Student: The target is an ArsR family transcriptional regulator from Lactobacillaceae: MEKERTLAAFAAVMPAFAIFQDARRQQLMTELCCKEELTVNELTATTSLSRPAVSHHLKLMLDAGVIKVRQVGVERRYSPNLAPVIAQLKELTTALES

The starting antibody Fv, numbered sequentially along each chain, is: VH: EVQLQESGAELMKPGASVKISCKATGYTFDPNYAEWIKQRPGHSLEWIGEIDVTYGDTYYNEKVKGKVTFTADASSNTAYMQLSSLTSEDSAVYYCARGAGTHDYWGQGTTLTVSS VL: DIELTQSPATLSVTPGDSVSLSCRASQSSDTDAHWYQQKSHESPRLLIKYTSELASGIPSRFSGSGSGTDFTLSINSVETEDFGVYFCQQDSDTSITFGGGTKLDIK

Backbone model:
Amino acid sequence: MEKERTLAAFAAVMPAFAIFQDARRQQLMTELCCKEELTVNELTATTSLSRPAVSHHLKLMLDAGVIKVRQVGVERRYSPNLAPVIAQLKELTTALES
Amino acid sequence: EVQLQESGAELMKPGASVKISCKATGYTFDPNYAEWIKQRPGHSLEWIGEIDVTYGDTYYNEKVKGKVTFTADASSNTAYMQLSSLTSEDSAVYYCARGAGTHDYWGQGTTLTVSS
Amino acid sequence: DIELTQSPATLSVTPGDSVSLSCRASQSSDTDAHWYQQKSHESPRLLIKYTSELASGIPSRFSGSGSGTDFTLSINSVETEDFGVYFCQQDSDTSITFGGGTKLDIK
């Protein structure tokens, strides 16, 4: 196990761990993975969170790069952005096993 | 049975502070929000804000910035709202409610009267 | 902020009448409307959530509809226990807003 590679792998994935240690953000990501693309209104309706809380968590997830958004008229539609996170987890696993 | 029990009516002087409590029985606030709503006599309902009792996160109506502070004690299943620098405009009934986004259970209301 | 305008402010009816209460948002949004009933000296009670879904224990004579800026609460065959004030609600990213209310009075 190379120490520099392992530390770099931890650092790369740590933002995603920070996001997903919160059960509310896990729930939001799960809904997005099941439905591919959802608005704030649709996410609010499928969770026990208030709309202000949903919007706050989505902002954190967006800033961390684990979701993406596109604007359609007055609507903001969110979707997962997990390919980078999956690649980072695989790198961490490889570094730890070596 | 779910119940929200608020603290009793308050008569206060201008400039004072008051703390209103909301105790839940028949459930825990986790994972629910404690919601706070104001109603002046003959007026509509005005959302003050909410606290996530589990995580301590607070969300305030921008119009009450600096007036209101939410706290909670998860071990006693109680949410609190503190109002500061009271004026006659703060005289109202204050409700706590459960249900983030849709308020399915309401306290009985706490009447606050602010007079000289 | 979204403003909700309810009309009429007061509606006088006889038990057995069917009525519709209007809630209009100041701007179009992607959110639903929720409806509450408040009887004299009581806390509000949730009637309709997500524009058209009856809350638990609410009689089927209540119904909701609408979209965009226009939302309606309907009561089919008003009963004496239905008199009171009705409020609509919408959410935004930063706040929750209630309408001014419609008072349903006995004629």

All structures and binding outcomes here are computed predictions, not measurements.

Where does VH Tyr59Ser + VH Ala100Tyr + VL Asp91Trp stand against the starting template?

Tutor: Far behind, as predicted. In the template, VH Tyr59 rests on target Pro52, Ala53 and His56, VH Ala100 on target Leu49 and Ser50, and VL Asp91 on target Arg51. The candidate has no reliable placement, so its contacts cannot explain the loss.

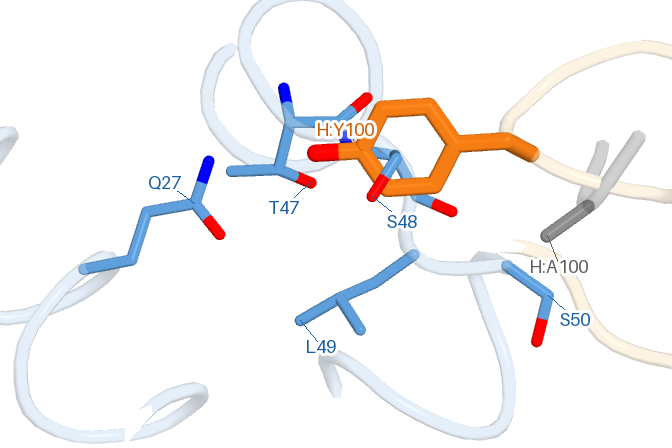
VH Ala100Tyr overlaid on the template's pose near target Leu49 and Ser50, with the old side chain gray, the new orange and target residues blue. Dashes in these pictures mark polar contacts in a single prediction; the description keeps to bonds found in a majority of the models.

Student: Is binding better with VH Tyr59Trp + VH Gly99His + VL Thr31Ser?

Tutor: Yes, predicted binding improves, and this becomes the template. Where glycine had no stable contact, VH His99 hydrogen-bonds to the target's Ser48 backbone and meets its Ser50, plausibly filling unused space. VH Trp59 keeps target Ala53 and His56, while VL Ser31 stays peripheral. No substitution can be credited alone.

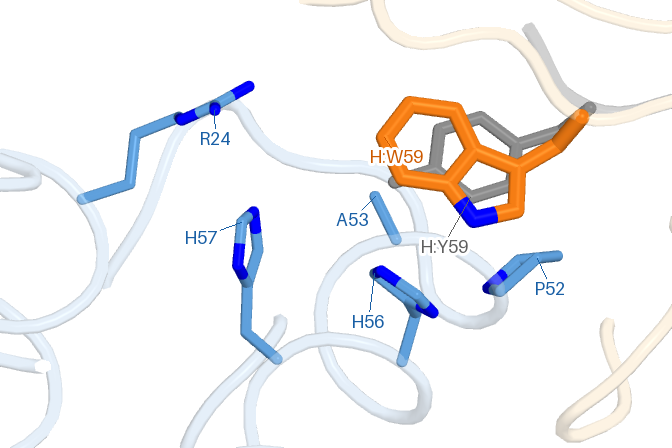
VH Tyr59Trp beside target Pro52, Ala53, His56 and His57.

Student: Should VH Tyr33Ala + VH Tyr55Glu + VL Ser92Ala keep, gain or lose binding?

Tutor: It is expected to gain, and all three carry forward. VH Ala33 keeps target Leu49 but releases Ala53. VH Glu55 still lies against target Arg24, though near the like-charged Asp22, and VL Ala92 remains marginal. VH Asn32, Trp47 and Glu50 gain contacts while VL Asp32 and Tyr50 lose theirs, so removing two rings may let VH settle closer.

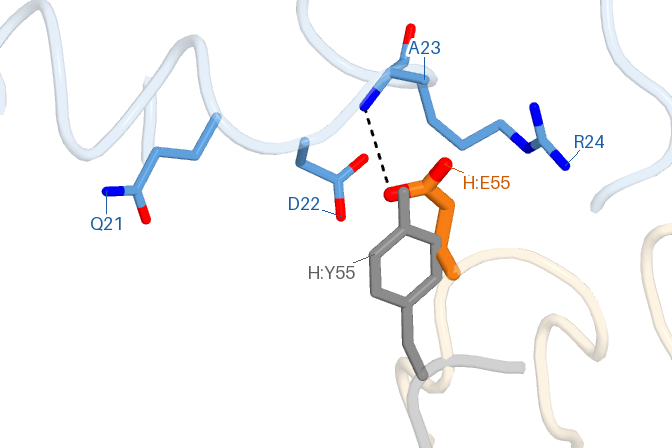
VH Tyr55Glu beside target Asp22, Ala23 and Arg24.

Student: How does VL Asp32Tyr + VL Tyr50His compare with the template?

Tutor: It is predicted to be ahead, and becomes the template. VL Tyr32 lies against target Asn41, where the aspartate no longer had a lasting contact. VL position 50 has none before or after, so the added packing is the likelier, though unisolated, cause.

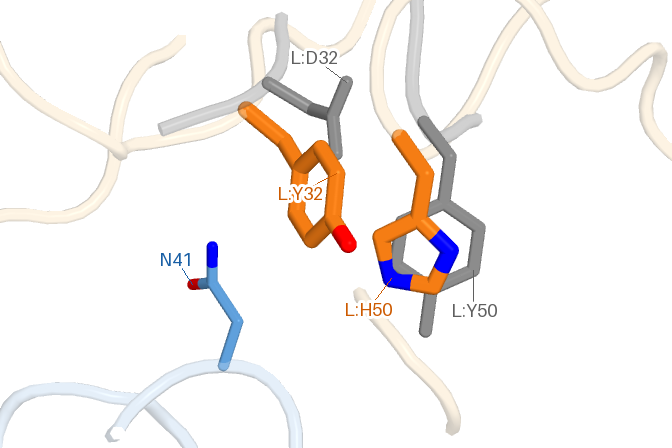
VL Asp32Tyr + VL Tyr50His with target Asn41.

Student: Does VH Glu50Leu + VL Asp30Tyr + VL Asp91Trp improve binding?

Tutor: No, it is modelled as far worse, with no dependable pose. The template's VH Glu50 hydrogen-bonds to target Ser50, and VL Asp30 forms a salt bridge with target Arg51, which VL Asp91 also touches. Bulky, uncharged replacements probably suit this polar patch poorly.

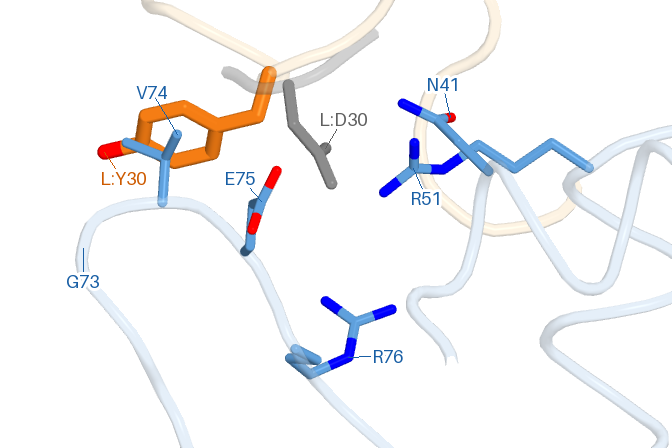
VL Asp30Tyr overlaid on the template's pose near target Asn41, Arg51 and Glu75.

Student: What is expected of VH Glu55Arg + VH Trp59Tyr + VL Tyr32Asp?

Tutor: A large predicted loss. VH Arg55 gains a salt bridge to target Asp22 but leaves Ala23 and Arg24. VH Tyr59 loses target Leu49, and VL Asp32 only grazes target Asn41. The new charge pair apparently cannot repay the lost packing.

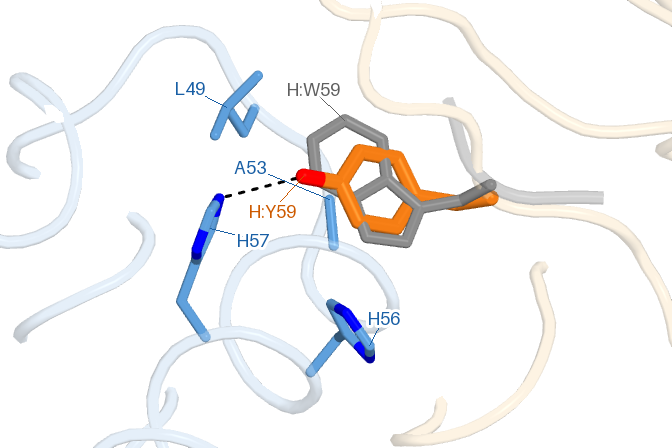
VH Trp59Tyr beside target Leu49, Ala53, His56 and His57.

Student: Where does VL Tyr32His + VL Asp91Glu + VL Ala92Pro stand?

Tutor: Behind the template in predicted binding. VL Glu91 trades packing on target Arg51 for a hydrogen bond to its backbone, and VL Pro92 stays peripheral. VL His32 scarcely reaches target Asn41 and VH Trp47 leaves target Pro52, which may outweigh that bond.

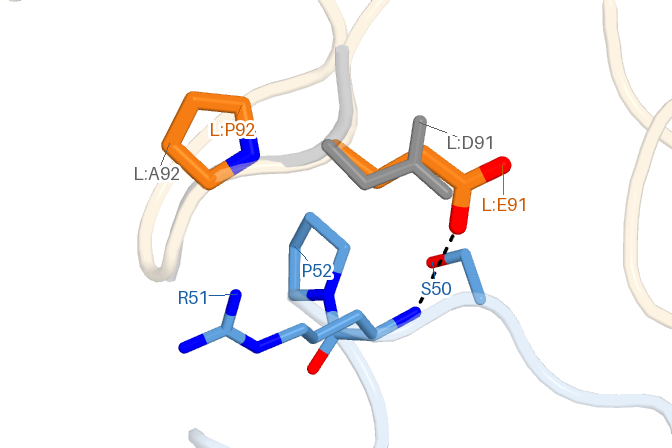
VL Asp91Glu + VL Ala92Pro beside target Ser50, Arg51 and Pro52.

Student: Is binding better with VH Asn32Pro + VH Asp57Thr + VL Asp93Ser?

Tutor: No, the prediction is much worse, and the placement uncertain. In the template, VH Asn32 touches target Ser48, VH Asp57 sits near target Asp22, and VL Asp93 pairs with target Arg51 and Arg76. Serine cannot form those salt bridges, a plausible cost.

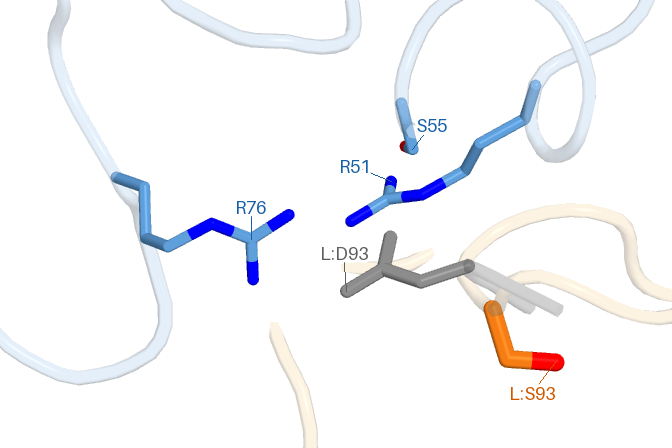
VL Asp93Ser overlaid on the template's pose near target Arg51, Ser55 and Arg76.

Student: Should VL Asp93Gly + VL Thr94Ser keep, gain or lose binding?

Tutor: It is expected to lose binding. VL Gly93 gives up both salt bridges and a hydrogen bond to target Ser55, while VL position 94 only brushes target Pro52 either way. That suggests the missing carboxylate matters most.

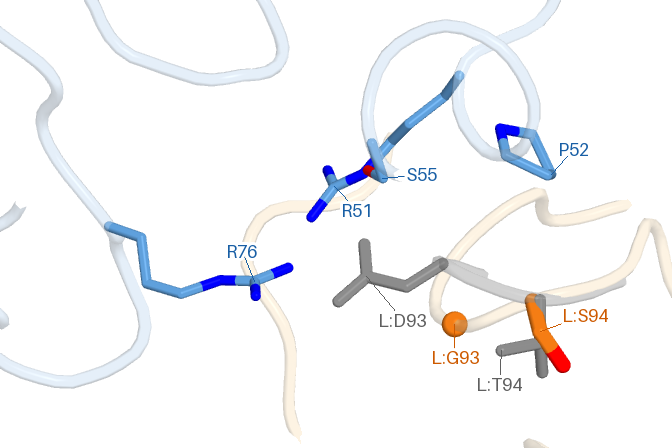
VL Asp93Gly + VL Thr94Ser beside target Arg51, Pro52, Ser55 and Arg76.

Student: How does VL Ser28Pro + VL Asp91Ser + VL Asp93Asn compare?

Tutor: This candidate is predicted to trail far behind. Contacts at VL positions 28 and 91 are unchanged. VL Asn93 hydrogen-bonds to target Arg51 and Ser55 but forms no salt bridges. Asparagine is about aspartate's size, so charge seems important here.

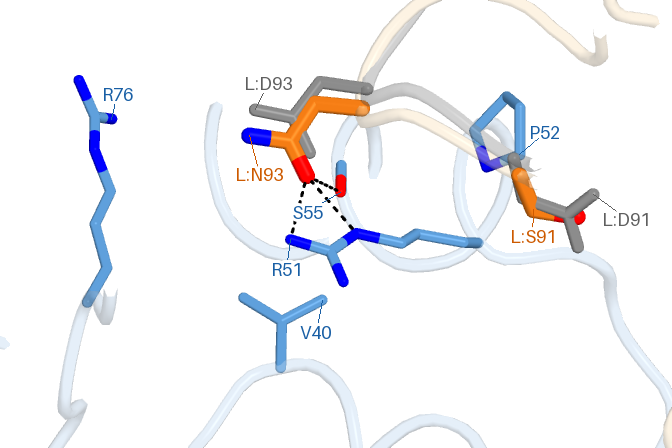
VL Asp91Ser + VL Asp93Asn beside target Arg51, Ser55 and Arg76.

Student: Does VH Trp59Tyr + VL Ala33Pro + VL Ala92Ser bind better?

Tutor: No, computed binding is worse. VH Tyr59 hydrogen-bonds to target His57 instead of His56 and stops packing against target Leu49 and His57. Tryptophan's larger ring probably covers this surface better. Both VL positions make little or no contact, though proline could alter the loop.

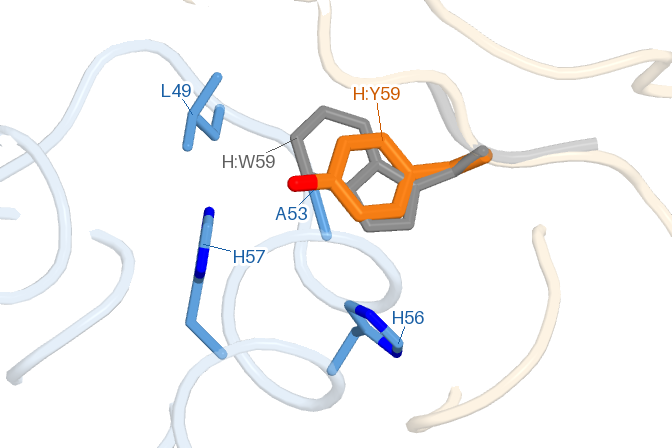
VH Trp59Tyr among target Leu49, Ala53, His56 and His57.

Student: Would VH Asn32Thr + VL Ser28Gly + VL Asp30Ser gain or lose binding?

Tutor: It is expected to lose heavily. VL Ser30 hydrogen-bonds to target Glu75 but drops the links to target Asn41 and Arg51, and VL Gly28 no longer skims target Val74. VH Thr32 adds a hydrogen bond to target Ser48, apparently too little compensation.

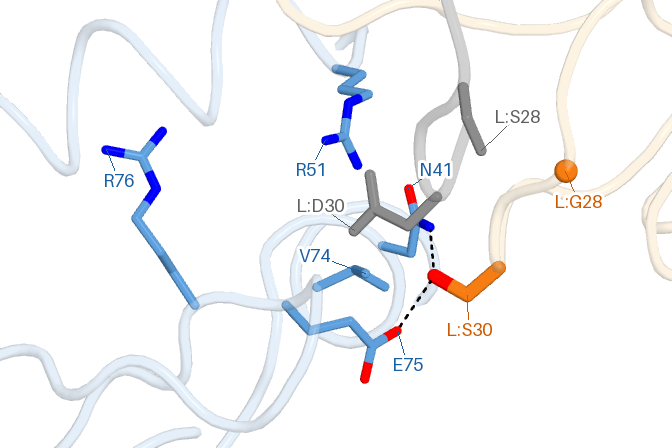
VL Ser28Gly + VL Asp30Ser beside target Asn41, Arg51, Val74 and Glu75.

Student: Where does VH Glu50Tyr + VL Ser29Ile + VL Ser31Glu stand?

Tutor: Far behind in the prediction, without a trustworthy pose. Both VL serines are peripheral in the template, whereas VH Glu50 bonds to the backbone and side chain of target Ser50. A ring may not fit there, but that is an inference.

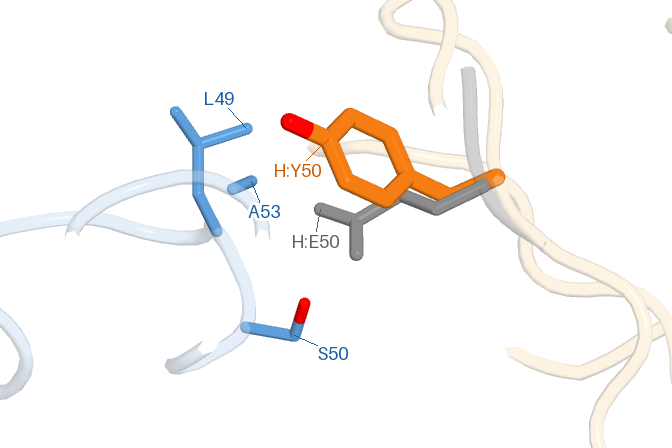
VH Glu50Tyr overlaid on the template's pose near target Leu49, Ser50 and Ala53.

Student: Is binding better with VH Asp52Glu + VH Glu55Tyr + VH His99Gly?

Tutor: No, it is predicted to be worse. VH Glu52 keeps the salt bridge to target Arg24 but loses its packing, VH Tyr55 loses target Ala23, and VH Gly99 abandons target Ser48 through Ser50. A looser fit against that loop is a plausible cause.

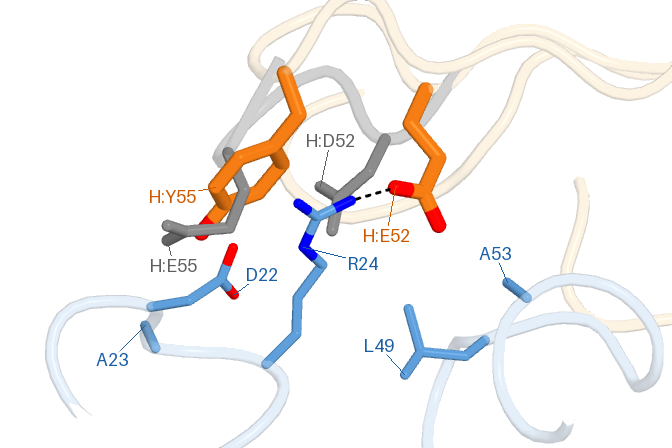
VH Asp52Glu + VH Glu55Tyr beside target Asp22, Ala23, Arg24 and Leu49.

Student: What is expected of VH Ala33Leu + VH Thr54Leu + VL Asp30Glu?

Tutor: A large loss of modelled binding. The pose shifts, with VL Glu30 pairing with target Arg76 instead of Arg51. VH Leu33 presses on target Leu49 and Ser50, where alanine made little contact, and VH Leu54 loses a faint touch on target Arg24. Longer side chains may displace the binder even with charge preserved.

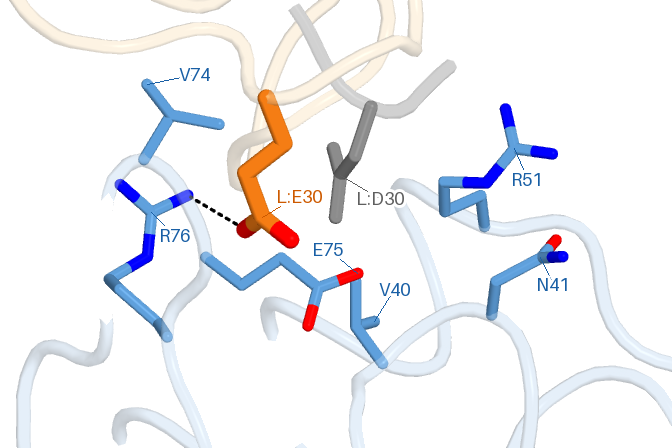
VL Asp30Glu beside target Asn41, Arg51 and Arg76.

Student: How does VH Glu55Val + VL Asp30Ser + VL Ser95Ile compare?

Tutor: It falls far behind in predicted binding. VL Ser30 retains the backbone hydrogen bond to target Asn41 but not the salt bridge to Arg51. VH Val55 leaves target Ala23 and Arg24, and VL Ile95 stays marginal. Losing either acid could contribute.

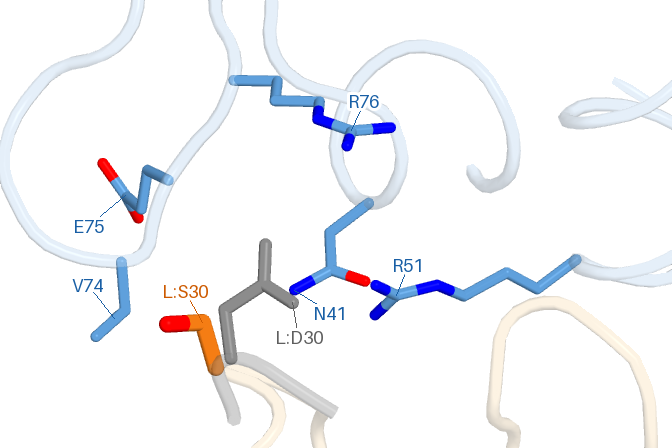
VL Asp30Ser beside target Asn41, Arg51 and Glu75.

Student: Which design is best overall?

Tutor: The fourth candidate, carrying VH Tyr33Ala + Tyr55Glu + Tyr59Trp + Gly99His and VL Thr31Ser + Asp32Tyr + Tyr50His + Ser92Ala. It is predicted to bind far better than the start, with moderate confidence in its interface.

Its sequence is: VH: EVQLQESGAELMKPGASVKISCKATGYTFDPNAAEWIKQRPGHSLEWIGEIDVTEGDTWYNEKVKGKVTFTADASSNTAYMQLSSLTSEDSAVYYCARHAGTHDYWGQGTTLTVSS VL: DIELTQSPATLSVTPGDSVSLSCRASQSSDSYAHWYQQKSHESPRLLIKHTSELASGIPSRFSGSGSGTDFTLSINSVETEDFGVYFCQQDADTSITFGGGTKLDIK

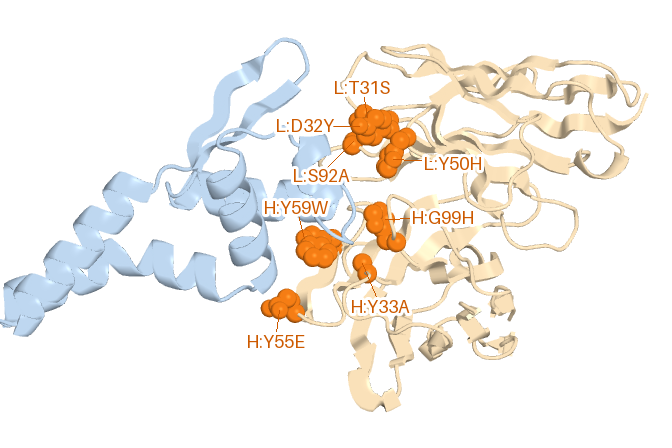
The final complex, with the target pale blue, the binder pale orange and side chains differing from the start as orange spheres.

Student: What does this target want from a binder?

Tutor: The predictions favor acids facing its arginines: VL Asp30 at target Arg51, VL Asp93 at target Arg51 and Arg76, and VH Asp52 and Glu55 at target Arg24. Along the target's Ser48 to Ser50 loop, they favor hydrogen bonds from VH Glu50 and His99, with a small residue at VH position 33. Broad rings supply packing, VH Trp59 against the target helix bearing Ala53 and His56, and VL Tyr32 against target Asn41.

They disfavor neutralizing VL Asp30 or Asp93, lengthening VL Asp30, putting hydrophobic bulk at VH position 50, and shrinking those two rings. Because the substitutions come in groups, each preference remains an inference.